# Minibinder substitutions against a Mycoplasma DUF1934 protein

The target is a DUF1934 domain-containing protein from Mycoplasma.

Target sequence: MSKKITFVSNINHNGDTQEISFEAAVEITTYEGFTVYEFKEPNMNVMNRIEIAPEYANIFAGPSTINLELNKTIAIQYETPQGILLLDSYLEEMDCTDENNVKFQYTLSQQDQIVGRYNITLKIEG

Starting binder sequence: QRRKFSPETLKILRRLLKENIGNFVRFKKRVKEVFKNKEEARDLISYVAYNIAFGGYEKLLEQ

Backbone model:
């Protein structure tokens, strides 16, 4: 039976917060200690695979990969057809004790400037 | 707050993205200079930040 994900992203940039949310069909599997959520982001029609563990998260979204590790800065080479964006990721919080209600918070930055601070909720029904 | 932007606004945003490939700091500065409404400028920056994280960035550049 297919499950549904309710995805909520709150993004803070210099005091402004923008919320983007949607519902989508989700496939949930287990891989190497990660709970894996696969769904299509409906605004841009991009496949997302989010891998969640207590101290790690990986976001595969179309051609991009964002690796997150709790309380650690990770260098990311964000490739696009137009060029490479050099970013740093930092996972600030992870609550995955309930795989049907995951919450995590991370930043992406460049040269000590915040690109975004992301508060993500994954809620599973079905 | 704003989920949708006009085609004219998106054309300007795309131009600024292309002019500042690989340099989000300079891109952000240019958005604030070009878009006089501070709330609109912040919304556009957040919209780009969302798409960087969840795979829409490439599609912003295509238009």
């Amino acid at each position: 039976m297919s499950k549904k994900i309710t995805f909520v992203s709150n993004i803070n940039h210099n005091g402004d917060t923008q919320e983007i949310s949607f519902e989508a069909a989700v496939e949930i599997t287990t891989y190497e200690g990660f709970t894996v959520y696969e769904f299509k982001e409906p605004n841009m029609n991009v496949m997302n695979r989010i891998e969640i563990a207590p101290e790690y998260a990986n976001i595969f979204a179309g051609p991009s990969t964002i690796n997150l590790e709790l309380n650690k800065t990770i260098a990311i080479q964000y490739e696009t057809p137009q060029g490479i964006l050099l970013l740093d990721s930092y996972l600030e919080e992870m609550d995955c004790t309930d795989e049907n209600n995951v919450k995590f918070q991370y930043t992406l930055s460049q040269q000590d400037q915040i690109v975004g601070r992301y508060n993500i909720t994954l809620k599973i029904e079905g | 707050q704003r989920r949708k932007f006009s085609p004219e606004t998106l054309k300007i945003l795309r131009r600024l993205l292309k002019e500042n490939i690989g340099n989000f700091v300079r891109f952000k500065k240019r958005v604030k200079e070009v878009f006089k409404n501070k709330e609109e400028a912040r919304d556009l920056i957040s919209y780009v930040a969302y798409n960087i994280a969840f795979g829409g960035y490439e599609k912003l550049l295509e238009q």

All structures here are computed, and each reported effect reflects a prediction of the interface, not a measurement.

## Ser46 to Tyr and Ile52 to Trp

Changing binder Ser46 to Tyr and Ile52 to Trp is strongly disfavored by the calculation. In the starting design, these helix 3 residues rest against the target, Ser46 on Gln18 and Ile52 on Tyr78 and Leu85. The variant has no reliable pose, perhaps because one or both rings are too bulky.

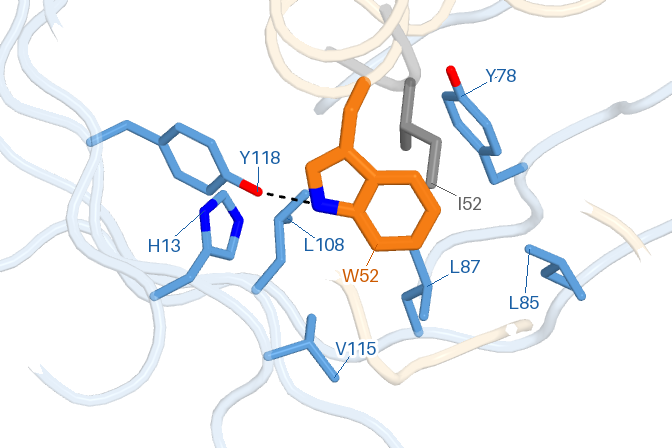
Ile52 to Trp near target Tyr78 and Leu85, with the old side chain gray, the new one orange and target residues blue. The close-ups each come from a single predicted structure, whose polar contacts are dashed; a bond that most other predictions lack is treated as absent in the text.

## Phe24 to Gly

The predicted effect of Phe24 to Gly is strongly negative, and the binder's placement becomes uncertain. Phe24, in helix 2, covers target Val115 and hydrogen-bonds through its backbone to target Gln110. Glycine removes the nonpolar cover and may also loosen the helix.

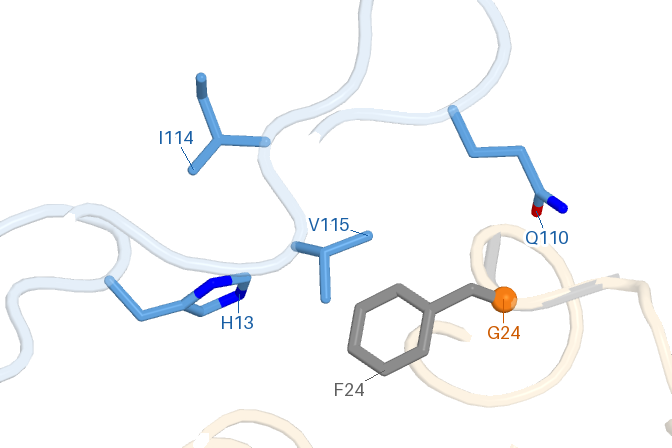
Phe24 to Gly, overlaid on the earlier pose, near target Gln110 and Val115.

## Ile21 to Ser and Lys28 to His

Ile21 to Ser with Lys28 to His is predicted to be neutral. The loop serine replaces packing against target Gln82 with a hydrogen bond. In helix 2, the histidine still lies against target His13 but lacks lysine's bond to target Gln113. Gains and losses may cancel, and the starting design remains the current lead.

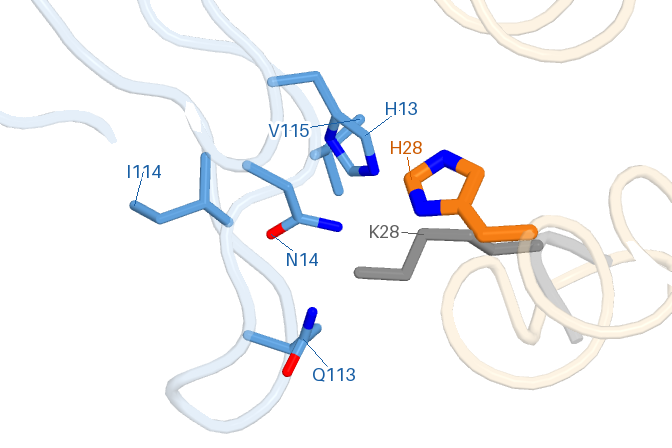
Lys28 to His beside target His13 and Gln113.

## Arg3 to Ala and Lys32 to His

With Arg3 to Ala and Lys32 to His, the prediction is essentially unchanged. Binder Arg3 has no persistent target contact, and Lys32 only grazes target Asn14. Neither replacement engages the target, consistent with peripheral positions, and neither is kept.

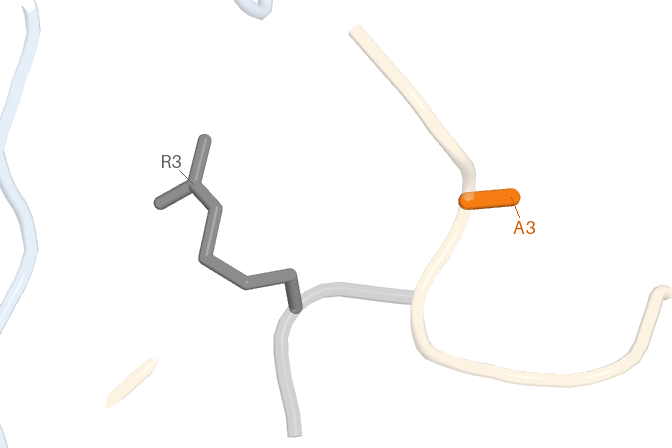
Arg3 to Ala, with the old binder overlaid on the new pose and no target residue close enough to draw.

## Ala49 to Met

Ala49 to Met comes out level in the prediction and is not adopted. This helix 3 position keeps its contact with target Val115 and its backbone bond to target Tyr118, while the longer side chain reaches target Ile11. A flexible methionine apparently fits, but the added nonpolar contact brings no net advantage.

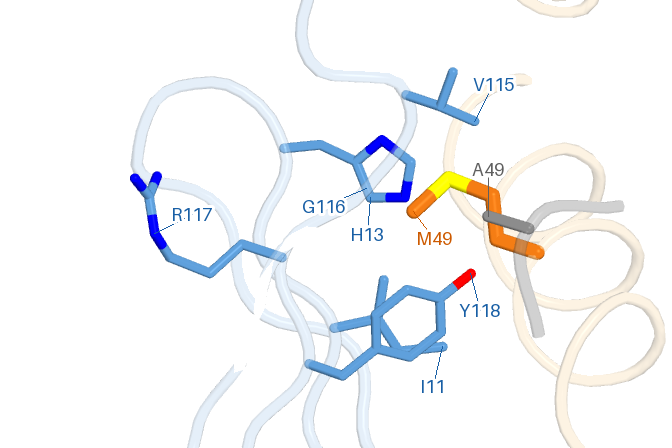
Ala49 to Met among target Ile11, Val115 and Tyr118.

## Gln1 to Ser and Ala49 to Ser

The variant combining Gln1 to Ser and Ala49 to Ser is a better predicted binder and becomes the current lead. Ser49 retains the backbone bond to target Tyr118 and adds hydrogen bonds to target His13 and the Val115 backbone. Ser1 brushes target Glu19 and Ser21, where glutamine had no lasting contact. A small hydroxyl satisfying nearby polar groups is a plausible explanation, although the substitutions are not tested separately.

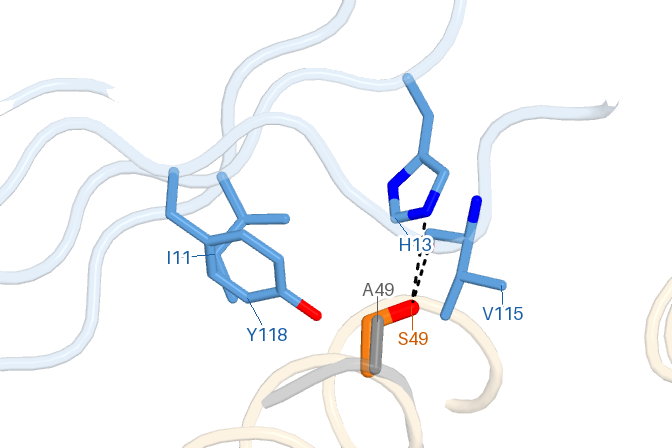
Ala49 to Ser near target His13, Val115 and Tyr118.

## Ala53 to Trp

Ala53 to Trp is predicted to be highly deleterious. The alanine's methyl group, on helix 3, sits against target Tyr118. With tryptophan no dependable complex emerges, suggesting that there is too little room for an indole ring.

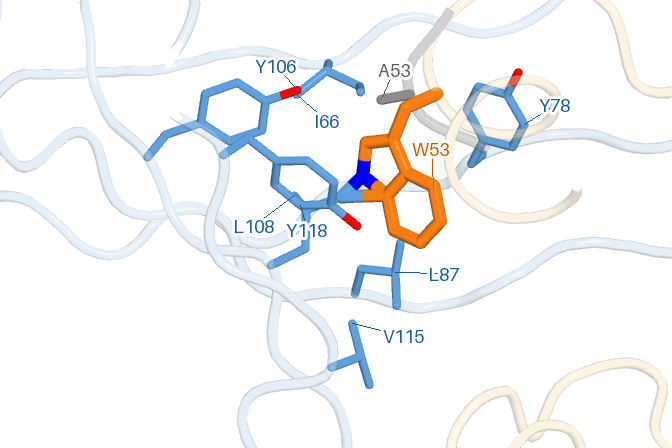
Ala53 to Trp among target Tyr78, Tyr106, Leu108 and Tyr118.

## Phe54 to Gln

Phe54 to Gln is favored by the calculation and joins the current lead. The phenylalanine, in helix 3, packs against target Phe7, Ile59 and Ile120. Glutamine gives up the isoleucine contacts, keeps Phe7 and the backbone bond to target Asn48, and adds a side-chain hydrogen bond to that asparagine. Pairing with a polar group in this largely nonpolar pocket seems to outweigh the lost packing.

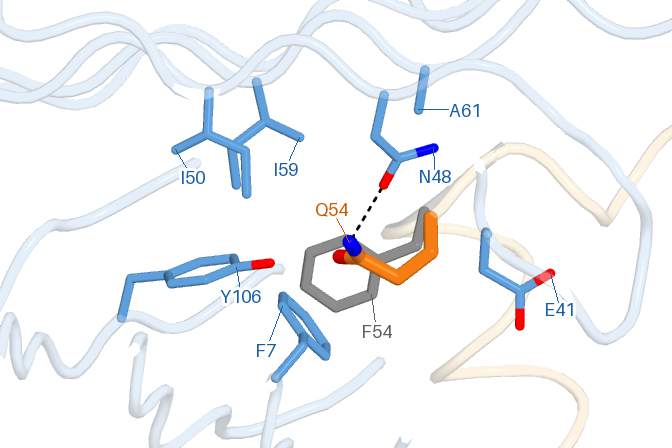
Phe54 to Gln near target Phe7, Asn48 and Ile59.

## Phe24 to His

Phe24 to His falls far behind in the prediction, with no convincing pose. Histidine retains a ring but is smaller and more polar, probably a poor match for target Val115. Since it also favors helices more than glycine does, the result points toward a need for nonpolar bulk here.

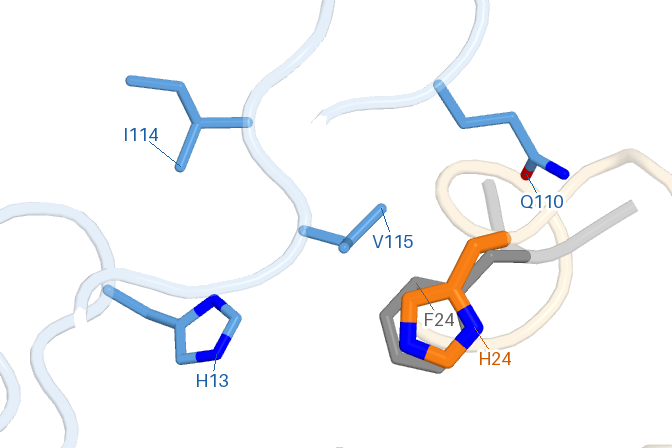
Phe24 to His near target Gln110 and Val115.

## Phe24 to Leu and Tyr57 to Phe

Phe24 to Leu together with Tyr57 to Phe has no appreciable predicted effect. Leucine preserves the contacts with target Val115 and Gln110 and also reaches target Leu85. In helix 4, Phe57 lies against target Tyr78 and Thr80 as tyrosine does. Position 24 thus appears to need hydrophobicity more than aromaticity, and the hydroxyl at 57 seems dispensable. The current lead stands.

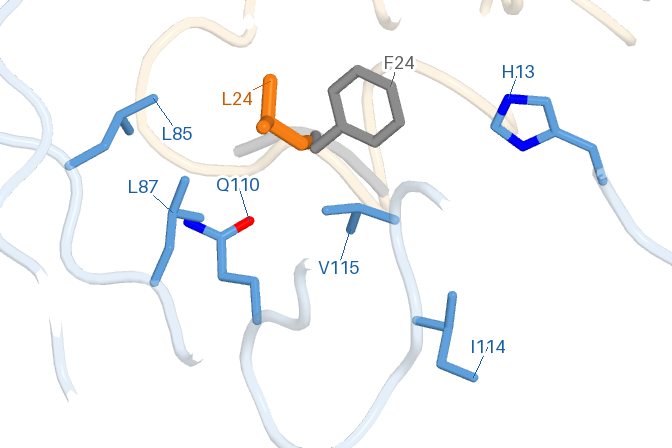
Phe24 to Leu beside target Leu85, Gln110 and Val115.

## Glu58 to Gln and Lys59 to Arg

Glu58 to Gln with Lys59 to Arg, both in helix 4, gives a much poorer predicted binder. Gln58 still meets target Pro81. Arg59 keeps the bond to the target's Met44 backbone but loses target Val46, while binder Asn51 and Leu60 lose their packing on Met44. A poorer fit around that loop may contribute, though neither substitution can be singled out.

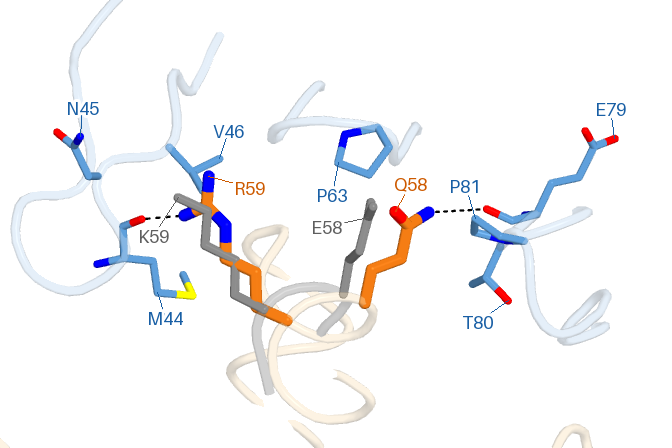
Glu58 to Gln and Lys59 to Arg near target Met44, Val46 and Pro81.

## Ile45 to Tyr and Tyr50 to Ala

For Ile45 to Tyr and Tyr50 to Ala, the predicted effect is sharply negative, leaving no credible pose. Within helix 3, Ile45 rests on target His13, while Tyr50 spans target Ser9, Ile11 and Ile20 and hydrogen-bonds to Glu41. Alanine can supply neither that broad surface nor the hydroxyl, and tyrosine at 45 may add crowding.

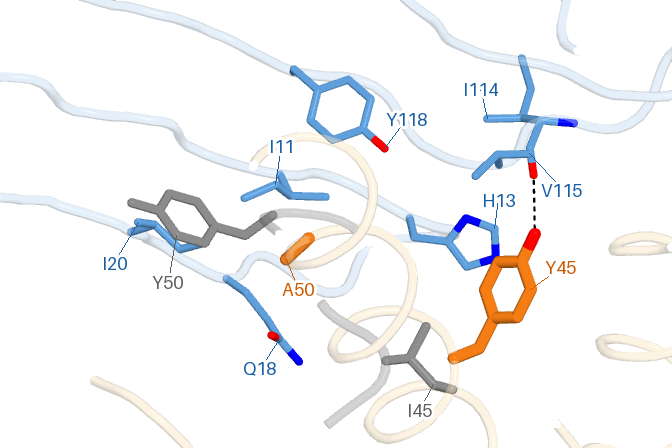
Ile45 to Tyr and Tyr50 to Ala near target Ile11, His13 and Ile20.

## Asn23 to Asp and Ser49 to Tyr

The calculation heavily disfavors Asn23 to Asp combined with Ser49 to Tyr. Loop position 23 only skims target Gln110 in either form. Tyr49 packs against target His13 and Val115 but forfeits serine's hydrogen bonds to them. Alanine and methionine also lack those bonds, so the rigid ring or the new charge at 23 may add to the penalty.

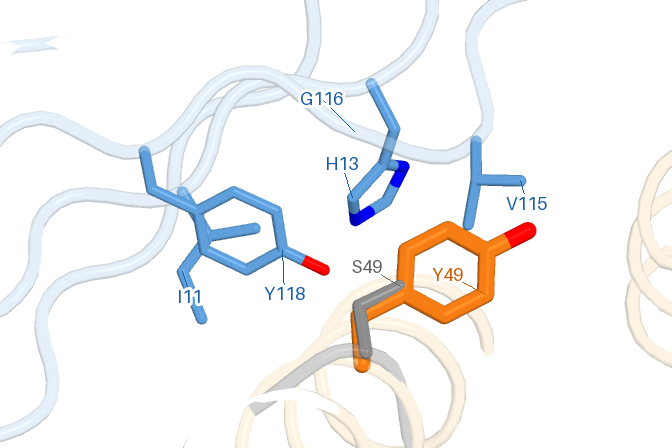
Ser49 to Tyr near target His13, Val115 and Tyr118.

## Arg42 to Lys

Arg42 to Lys is neutral in the prediction and is not carried forward. Either helix 3 side chain packs against target Asp16 and forms a salt bridge with it, so both positively charged groups appear adequate.

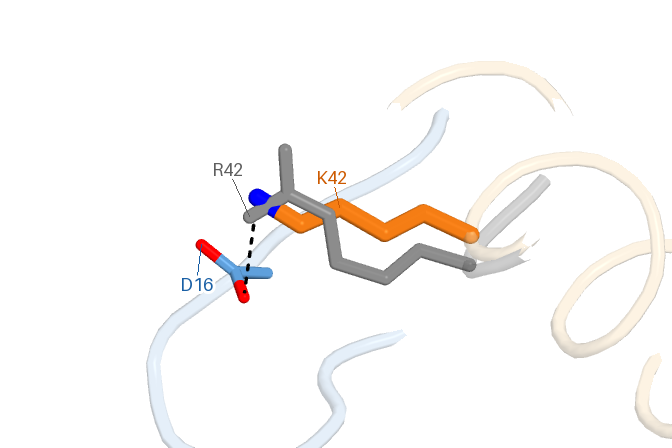
Arg42 to Lys beside target Asp16.

## Lys18 to Arg and Val25 to Gly

Lys18 to Arg with Val25 to Gly is predicted to be beneficial, and both enter the current lead. Position 18, in helix 1, makes no sustained target contact either way. In helix 2, glycine gives up most of valine's contact with target Gln113. Elsewhere, binder Asn23 gains a backbone bond to target Gln110, and binder Ile52 reaches target Val115. The binder may settle differently, but the substituted residues' own contacts do not explain the gain.

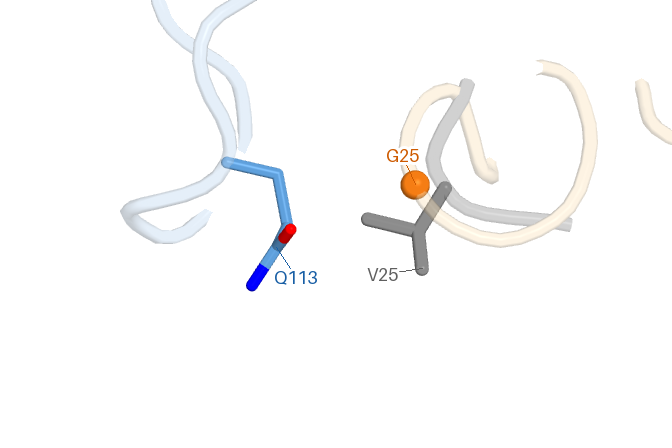
Val25 to Gly beside target Gln113.

## Asn51 to Asp and Glu58 to Asp

The variant with Asn51 to Asp and Glu58 to Asp comes out well behind in the prediction and lacks a trustworthy pose. Asn51, in helix 3, lightly touches target Met44 and Tyr78, and Glu58 rests on target Pro81. A new charge beside largely nonpolar groups, or a shorter reach at 58, could be responsible.

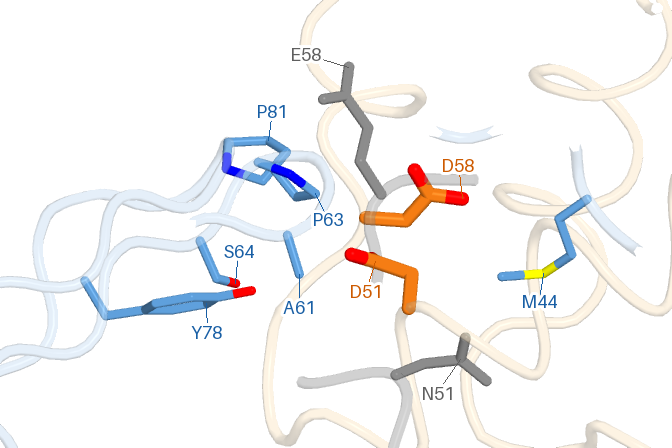
Asn51 to Asp and Glu58 to Asp near target Met44, Tyr78 and Pro81.

## Asp43 to Leu and Lys59 to Leu

Asp43 to Leu with Lys59 to Leu is predicted to be severely deleterious, and no well-defined complex results. Asp43, in helix 3, is only marginally in contact with target Gln18. Lys59 lies along target Met44 and Val46 and bonds to the Met44 backbone. Leucine's side chain cannot donate that bond, a likely cost, though position 43 may also matter.

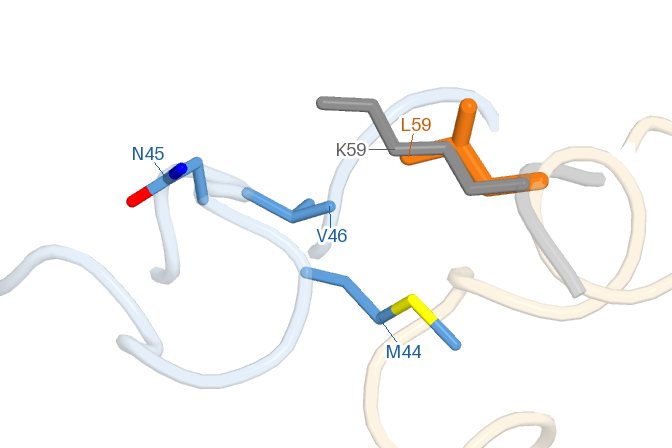
Lys59 to Leu, overlaid on the earlier pose, near target Met44, Asn45 and Val46.

## What the target asks of a binder

The best design carries Gln1 to Ser, Lys18 to Arg, Val25 to Gly, Ala49 to Ser and Phe54 to Gln. It is a much better predicted binder than the starting design, with a confidently modelled interface.

Final binder sequence: SRRKFSPETLKILRRLLRENIGNFGRFKKRVKEVFKNKEEARDLISYVSYNIAQGGYEKLLEQ

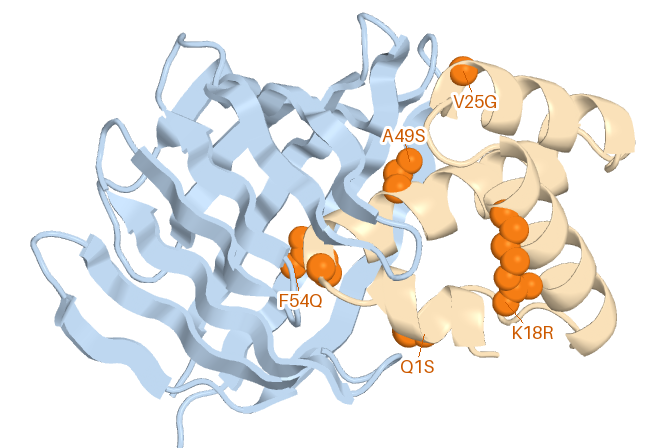
The final complex, with the target pale blue, the binder pale orange and side chains that differ from the start as orange spheres.

The predictions favor a helix 3 that combines close packing with well-placed polar groups. Binder Ser49 bonds to target His13 and the Val115 backbone, Tyr50 to target Glu41, and Gln54 to target Asn48. Ile52 and the small Ala53 fit against target Tyr78 and Tyr118, respectively, and either Arg or Lys at 42 pairs with target Asp16.

On the flanks, the calculations favor Phe or Leu at binder position 24 over target Val115, and retention of Glu58 and Lys59 against target Pro81 and Met44. They argue against Gly or His at 24 and Trp at 53. More tentatively, because the evidence comes from paired substitutions, they discourage large rings at 45, 46, 49 and 52, truncation of Tyr50, and an acid at 51.